The target is an AraC effector-binding domain-containing protein from Bacillaceae.

Target sequence: MSKEVYMIGEIRTNNFSDKELFEKIESLWSKTNDLNIENDMKYGIYHHYESNYRGDYTLTVATETPVSNEKFVIPDQEYAVFECLQDEHSIGETWKKIWQLEEEKKLNRKYSLDFEKYYPDGKVEIHIVIL

Starting nanobody, numbered sequentially along the chain: EVQLVESGGGLVQPGGSLTLSCAASGSFIGFYIMAWYRQAPGKKRELVAEIGRGGSTKYMDSVKGRFTISRDNAKNSVYLQMNSLRAEDTAVYYCAAIGSFYPAGEIVHWGQGTLVTVSS

Predicted complex (target, then binder):
């Protein structure tokens, strides 16, 4: 029930204070370019949180195809699952909704590990570990 | 870091057709929402057509049925087929790559544009 995926790369960053945030994330995802995995499941994995969503975190990009010898384990935990509406522009909006629910005490996040799941058809889900 | 170069613009008669191409480099477009915008002299830049990561499309009302956006991720390219062109379609056309794969928002990368003139 835990899931093994294959690591493509990772970065350390902060959504609010890292002036290179966008470049780092784009560079990270661009590592998928040469792997011929367009039709594979892809994962953006957020972990090693310094604190909450305002703090530093590590983002690991991974896929189900064995493109490397570096495995990453997504743990078997209780996840709240958020589907991104339309998925074209909604990933950031979905994160903002999650943060708002958290601020309103309507979502109790564990902050052990969360992940985005990218489907080949363009669907995106955000999986948040809850207490 | 993605770079976009448009081509295929030119002079065409009303009722004619053109195909615009957008070649991307520096990053794989498969994770981007891709779009064509246009800007006529004295007017605001406006969305013409958009194609999502999974192939879903949106069009401005005035071009529906006449324009078709497509993408070829293997060639790292995006296209706009423009049919039944009208004088009001005259504009500089811009390719855009919209990065929305992170929690803090969106960033838009723009090409330099290609001129389409529809004139008799």
């Amino acid at each position: 029930m835990s899931k093994e995926v294959y690591m493509i790369g990772e970065i350390r960053t902060n959504n609010f204070s890292d002036k290179e945030l966008f470049e780092k994330i784009e560079s990270l995802w661009s590592k998928t370019n040469d792997l011929n995995i367009e039709n594979d499941m892809k994962y953006g994995i957020y972990h090693h949180y310094e604190s909450n969503y305002r703090g530093d975190y590590t983002l690991t990009v991974a896929t189900e195809t064995p493109v490397s010898n570096e495995k990453f384990v997504i743990p078997d935990q209780e996840y709240a699952v958020f589907e991104c509406l339309q998925d074209e522009h909604s990933i950031g909006e979905t994160w903002k909704k999650i943060w708002q629910l958290e601020e309103e005490k309507k979502l109790n996040r564990k902050y052990s590990l969360d992940f985005e799941k990218y489907y080949p058809d363009g669907k995106v889900e955000i999986h948040i570990v809850i207490l | 870091e993605v770079q976009l170069v448009e081509s295929g613009g030119g002079l065409v008669q009303p009722g004619g057709s053109l195909t615009l191409s957008c070649a991307a480099s520096g990053s794989f477009i498969g994770f981007y929402i891709m779009a064509w915008y246009r800007q006529a002299p004295g007017k605001k830049r406006e969305l013409v057509a958009e194609i999502g990561r999974g192939g879903s499309t949106k069009y401005m009302d005035s071009v529906k049925g006449r324009f078709t956006i497509s993408r070829d991720n293997a060639k790292n390219s995006v296209y706009l087929q423009m049919n039944s062109l009208r004088a009001e379609d005259t504009a500089v056309y811009y390719c855009a790559a919209i990065g929305s794969f992170y929690p803090a928002g969106e960033i838009v990368h723009w090409g330099q544009g290609t001129l389409v003139t529809v004139s008799s």

All structures and effects described here come from computation, not from experiment.

## Candidate 1

What happens on changing the binder's arginine 53 to tyrosine? This CDR2 arginine only grazes target Glu88, Ile91 and Val124. The candidate underperforms the start in silico. It has no reliable pose, though losing a positive charge near Glu88 may matter.

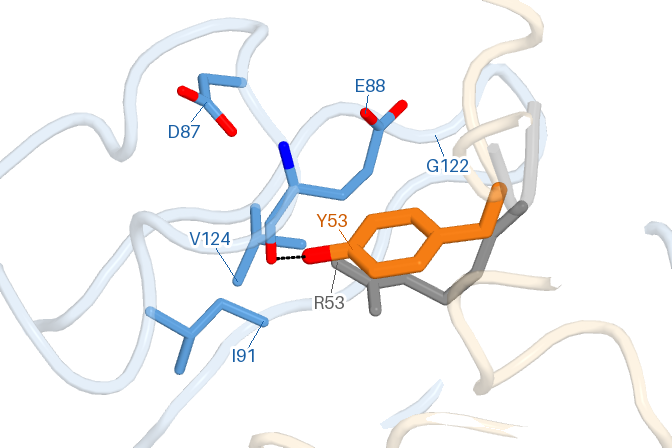
Arginine 53 (gray) to tyrosine (orange), with target Glu88, Ile91 and Val124 in blue. Dashes in these pictures mark polar contacts in a single prediction; some don't hold up in repeat predictions, and the text doesn't count them.

## Candidate 2

What about changing phenylalanine 31 to glutamate and proline 103 to tyrosine? The CDR1 phenylalanine rests on target Trp29, Lys42 and Tyr118, the CDR3 proline on target Tyr46, Trp95 and Trp99. The pair is predicted to be harmful. No dependable pose emerges, and either added charge or added bulk could disturb these largely aromatic patches.

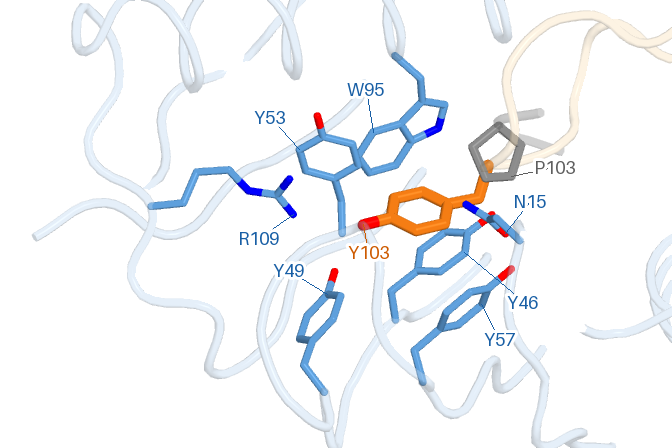
Proline 103 to tyrosine, with target Tyr46, Tyr57 and Trp95.

## Candidate 3

How does proline 103 to isoleucine fare? Replacing only this residue, which meets target Tyr46, Trp95 and Trp99, is predicted to be harmful. The binder cannot be placed with confidence; perhaps the loop needs proline's compact, rigid ring.

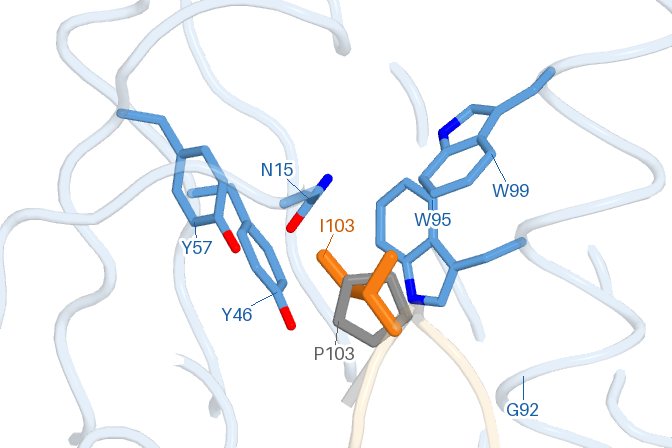
Proline 103 to isoleucine, with target Tyr46, Trp95 and Trp99.

## Candidate 4

What does phenylalanine 28 to threonine do in CDR1? The phenylalanine touches target Asn33 and Glu38, and its backbone hydrogen-bonds to Asn33. This candidate outperforms the start in silico and becomes the running best. Threonine touches and hydrogen-bonds to Asn33, and probably suits this polar spot better than an aromatic ring.

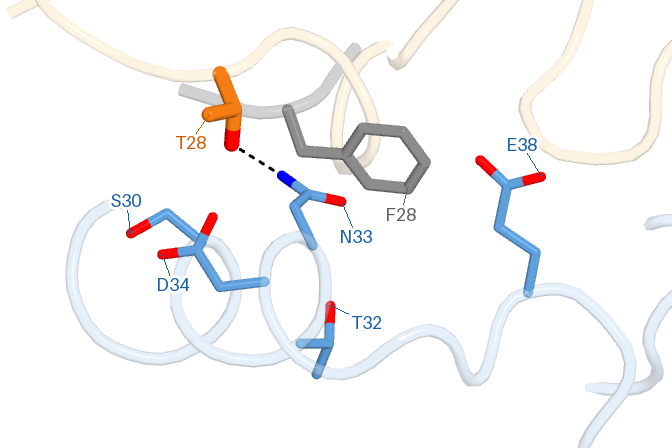
Phenylalanine 28 to threonine, with target Asn33 and Glu38.

## Candidate 5

What follows from phenylalanine 31 to isoleucine with glycine 99 to phenylalanine? Binder Phe31 now lies against target Trp29, while the CDR3 glycine has no steady partner. The pair is predicted to be very helpful, and both changes are carried forward.

The isoleucine meets target Trp29 and Ser30, and the new ring covers target Ile25, Glu26 and Trp29. Binder Tyr102 also gains a backbone hydrogen bond to target Tyr46. Fuller coverage of the Trp29 helix is a plausible reason, though neither change can be credited alone.

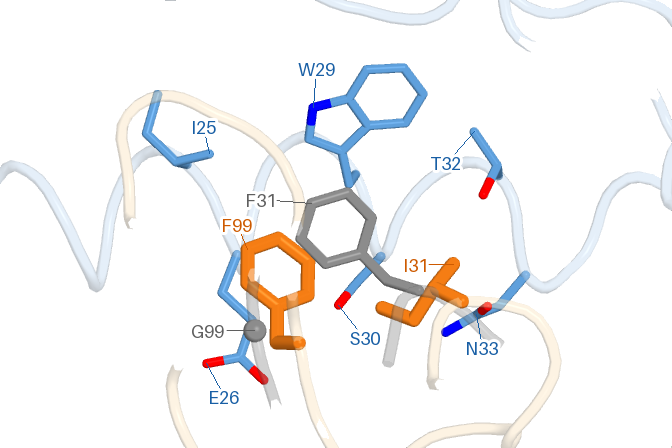
Phenylalanine 31 to isoleucine and glycine 99 to phenylalanine, with target Ile25, Glu26, Trp29 and Ser30.

## Candidate 6

What is the effect of arginine 53 to leucine? In the running best, the arginine lies against target Glu88, making a salt bridge and a backbone hydrogen bond. The candidate underperforms badly in silico. Its pose is uncertain, but leucine cannot pair with the glutamate's charge, a likely cause.

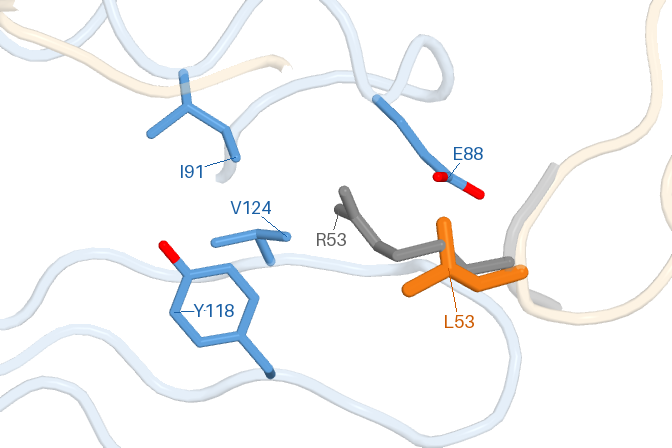
Arginine 53 to leucine, laid onto the earlier design's pose, with target Glu88 and Ile91.

## Candidate 7

How do isoleucine 33 to asparagine and glutamate 106 to asparagine fare together? The CDR1 isoleucine contacts target Glu88 and His89, and the CDR3 glutamate hydrogen-bonds to His89. The combination is predicted to be harmful. Binder Asn33 finds no steady partner, Asn106 touches target Glu88 instead of His89, and binder Arg53 loses its salt bridge. Either change may loosen the hold on this target loop.

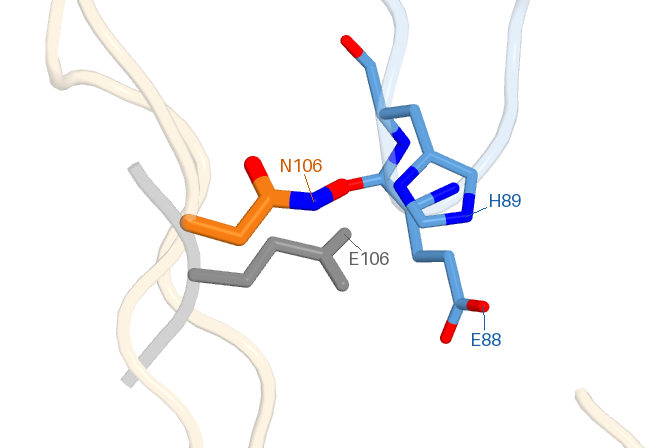
Glutamate 106 to asparagine, with target Glu88 and His89.

## Candidate 8

And isoleucine 33 to tyrosine? Exchanging this neighbor of target Glu88 and His89 is predicted to be very harmful. Tyrosine reaches both residues, but binder Tyr102 loses its bond to target Tyr46, and binder Pro103 and Ala104 leave target Ile25. The larger ring may displace CDR3.

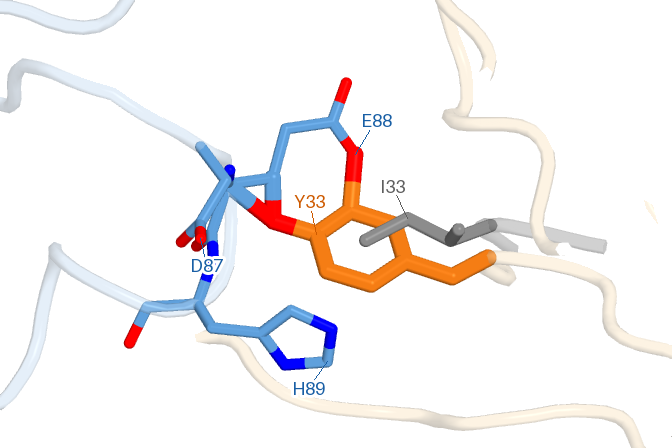
Isoleucine 33 to tyrosine, with target Asp87, Glu88 and His89.

## Candidate 9

What comes of isoleucine 98 to histidine? This CDR3 residue sits against target His89. In silico, the candidate underperforms the running best. Histidine keeps that contact, yet CDR3 loses others with target Asn15, Leu21 and Ile25, suggesting that the nonpolar isoleucine helps position the loop.

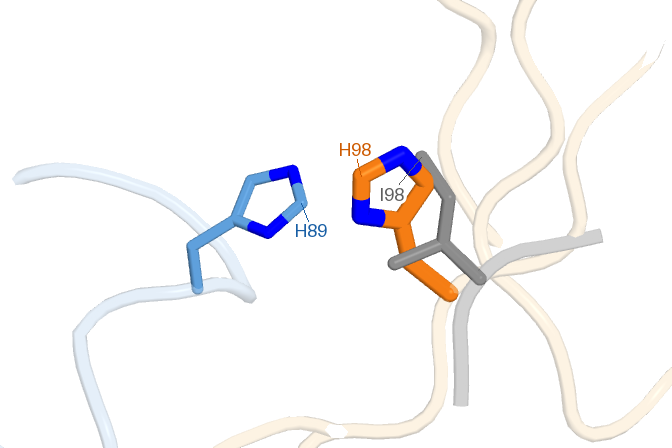
Isoleucine 98 to histidine, with target His89.

## Candidate 10

What if tyrosine 102 to serine accompanies glutamate 106 to proline? The tyrosine hydrogen-bonds to target Asn15 and Tyr46 and touches Trp95 and Trp99; the glutamate bonds to target His89. The pair underperforms in silico. The pose shifts, with serine on target Phe22 and proline on target Glu88. Binder Ile33 loses its contacts, and binder Glu50 approaches the like-charged Glu88, which may be unfavorable.

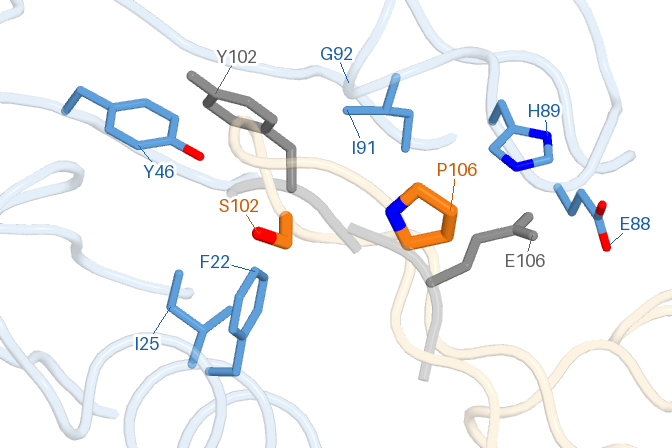
Tyrosine 102 to serine and glutamate 106 to proline, with target Phe22, Tyr46, Glu88 and His89.

## Candidate 11

Does isoleucine 107 to tyrosine matter? This CDR3 isoleucine leans on target Phe22. The change is predicted to be harmless but brings no gain, so it is not kept. Tyrosine merely brushes target Glu26, suggesting that the original contact contributes little.

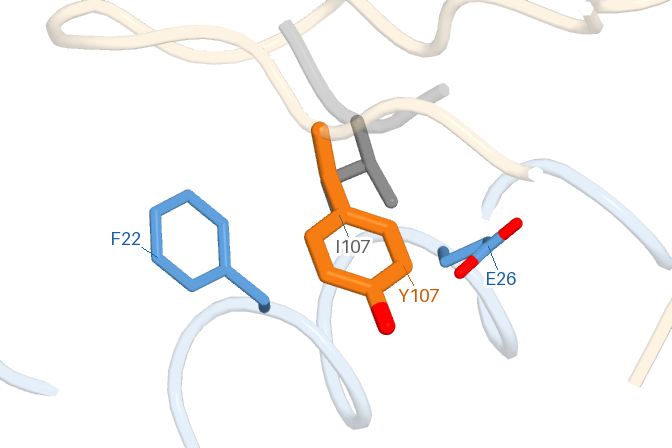
Isoleucine 107 to tyrosine, with target Phe22 and Glu26.

## Candidate 12

What about serine 27 to threonine with glycine 54 to leucine? The CDR1 serine hydrogen-bonds to target Asn33, and the CDR2 glycine skims target Glu88 and the Pro120 loop. Together the changes are predicted to be harmful. Threonine keeps the bond and leucine reaches target Asp121 and Gly122, but CDR3 loses contacts with target Phe22, Ile25 and Tyr46. Added bulk may tilt the binder.

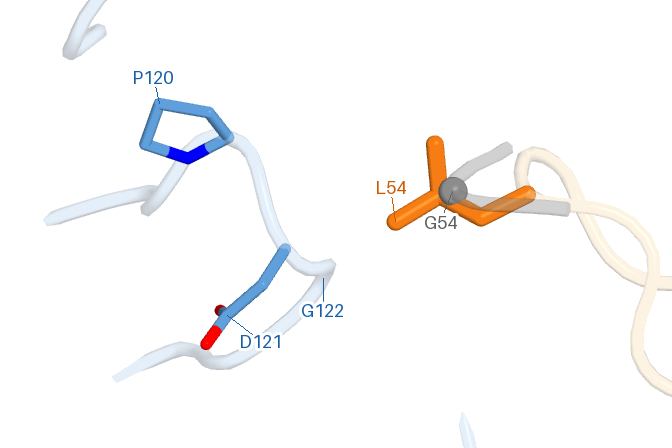
Glycine 54 to leucine, with target Pro120, Asp121 and Gly122.

## Candidate 13

What does tyrosine 102 to serine do alone? The tyrosine engages target Asn15, Tyr46, Trp95 and Trp99. The candidate outperforms the running best in silico and replaces it.

Serine touches only target Phe22, but binder Tyr32, Phe101 and Pro103 gain contacts with target Glu26, Ile91 and Tyr46, respectively. A smaller side chain probably lets the proline settle among the target's aromatic rings. This also implicates glutamate 106 to proline in candidate 10's result.

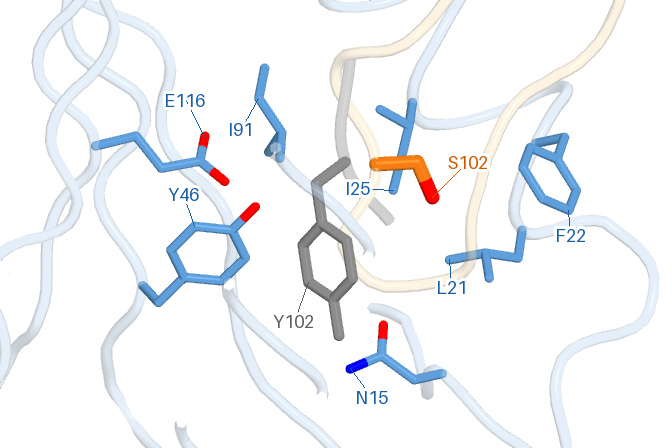
Tyrosine 102 to serine, with target Asn15, Phe22 and Tyr46.

## Candidate 14

How do proline 103 to phenylalanine and alanine 104 to glutamine fare? The proline contacts target Asn15, Tyr46, Trp95 and Trp99, while the alanine grazes target Asn15, Leu21 and Phe22. The pair underperforms in silico. Phenylalanine trades Tyr46 for target Phe16, and glutamine bonds to the Asn15 backbone. Binder Phe101 and His109 lose packing with target Ile91 and Glu26, so the bulkier loop may sit less well.

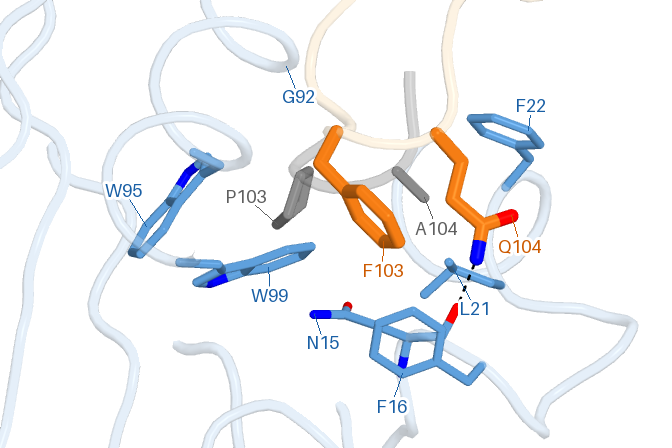
Proline 103 to phenylalanine and alanine 104 to glutamine, with target Asn15, Phe16, Phe22 and Trp95.

## Candidate 15

What results from alanine 104 to tyrosine with histidine 109 to asparagine? The alanine lightly touches target Asn15, Leu21 and Phe22, and the CDR3 histidine hydrogen-bonds to target Glu26. The pair is predicted to be very harmful. Without a reliable pose, crowding and loss of that bond both remain possible explanations.

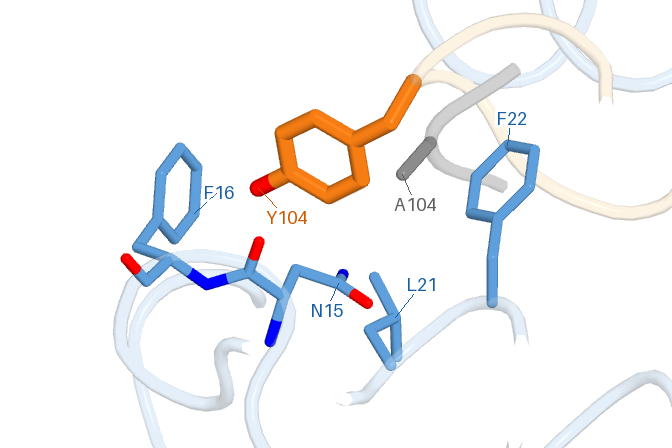
Alanine 104 to tyrosine, with target Asn15, Leu21 and Phe22.

## Candidate 16

And alanine 104 to phenylalanine with glutamate 106 to threonine? The alanine lies near target Leu21 and Phe22, and the glutamate bonds to target His89. This candidate underperforms by a wide margin in silico. The binder shifts, both new residues make only glancing contact, and CDR1 loses packing on target Glu26, Ser30 and Asn33. The large ring, the missing bond or both may be responsible.

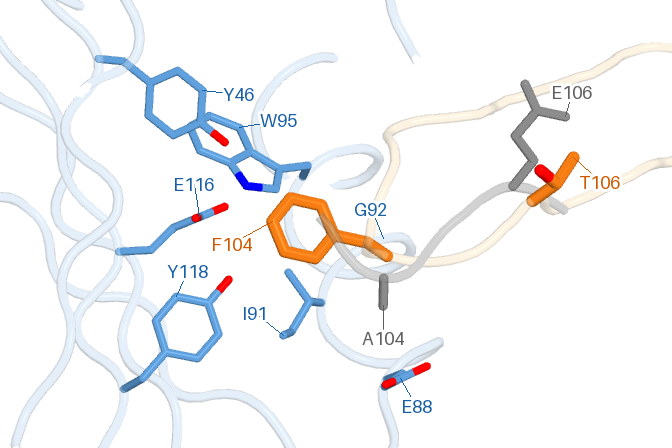
Alanine 104 to phenylalanine and glutamate 106 to threonine, the old binder laid onto the new pose, with target Glu88, Ile91 and Tyr118.

## Candidate 17

What does threonine 28 to glutamine do? The threonine touches and hydrogen-bonds to target Asn33. The change is predicted to be neutral, so threonine stays. Glutamine keeps the contact, with a backbone hydrogen bond, suggesting that either polar residue serves here.

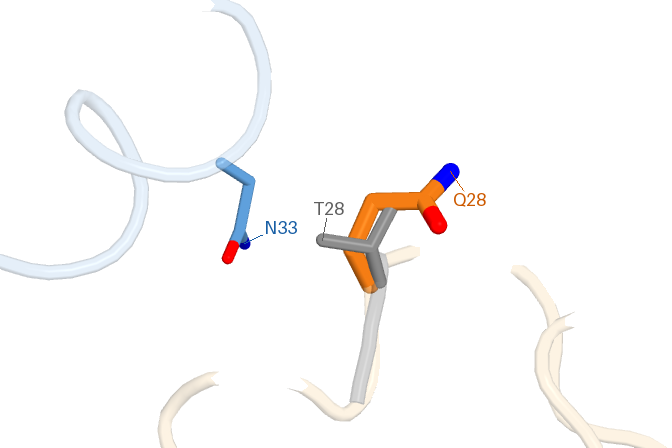
Threonine 28 to glutamine, with target Asn33.

## Candidate 18

How does isoleucine 31 to leucine fare with arginine 53 to tyrosine? The isoleucine meets target Trp29 and Ser30, and the arginine pairs with target Glu88. The combination is predicted to be harmful. Leucine trades Ser30 for target Lys42, tyrosine touches target Glu88 and Gly122, and the binder's framework Asn73 loses its bond to target Glu38. Losing the salt bridge would fit the other results at position 53, though leucine may contribute.

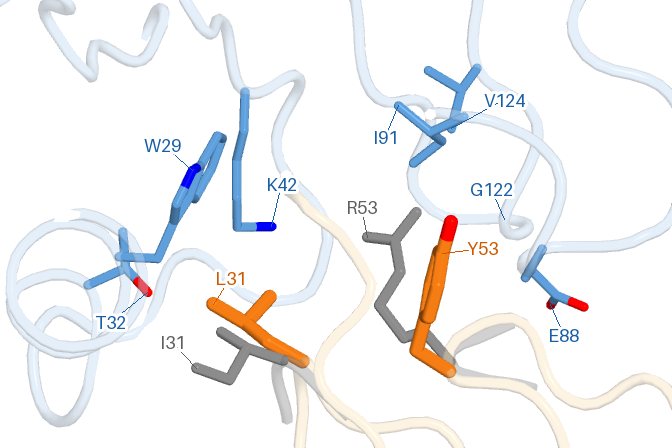
Isoleucine 31 to leucine and arginine 53 to tyrosine, with target Trp29, Lys42, Glu88 and Gly122.

## The overall best

Which design leads? Candidate 13 far outperforms the start in silico and has a confidently predicted interface. It carries phenylalanine 28 to threonine, phenylalanine 31 to isoleucine, glycine 99 to phenylalanine and tyrosine 102 to serine.

Its sequence: EVQLVESGGGLVQPGGSLTLSCAASGSTIGIYIMAWYRQAPGKKRELVAEIGRGGSTKYMDSVKGRFTISRDNAKNSVYLQMNSLRAEDTAVYYCAAIFSFSPAGEIVHWGQGTLVTVSS

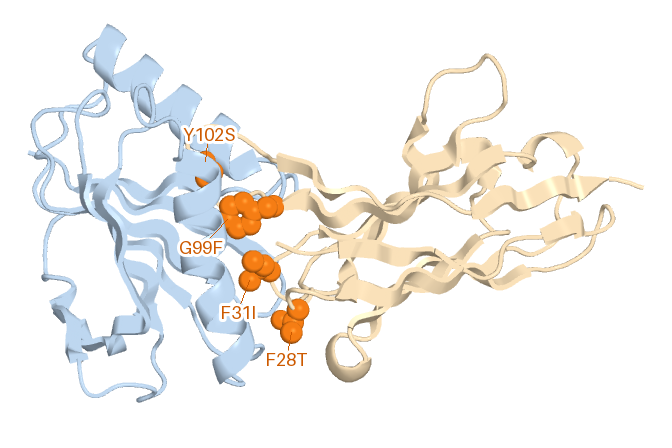
The final complex, with the target pale blue, the binder pale orange and side chains that differ from the start as orange spheres.

## What the target wants

What do the predictions favor? Along the target helix bearing Ile25, Glu26 and Trp29, they favor nonpolar cover from binder Ile31 and Phe99, which were introduced together. A polar residue at binder position 28 suits target Asn33, while binder Tyr32 and His109 hydrogen-bond to target Glu26.

At the target's Glu88 and His89 loop, they favor arginine's positive charge at binder position 53, glutamate at 106 and aliphatic side chains at 33 and 98. Against target Tyr46, Trp95 and Trp99, they favor a compact binder loop, with Pro103 between small residues at 102 and 104. Binder position 107 appears more tolerant.

The predictions argue against uncharged replacements for binder Arg53, tyrosine at 33, histidine at 98 and replacing Pro103. Larger residues at binder positions 54 and 104 also look unfavorable, though they were tried only in pairs. Extra contacts from one side chain are a poor guide when the rest of the interface loses its fit.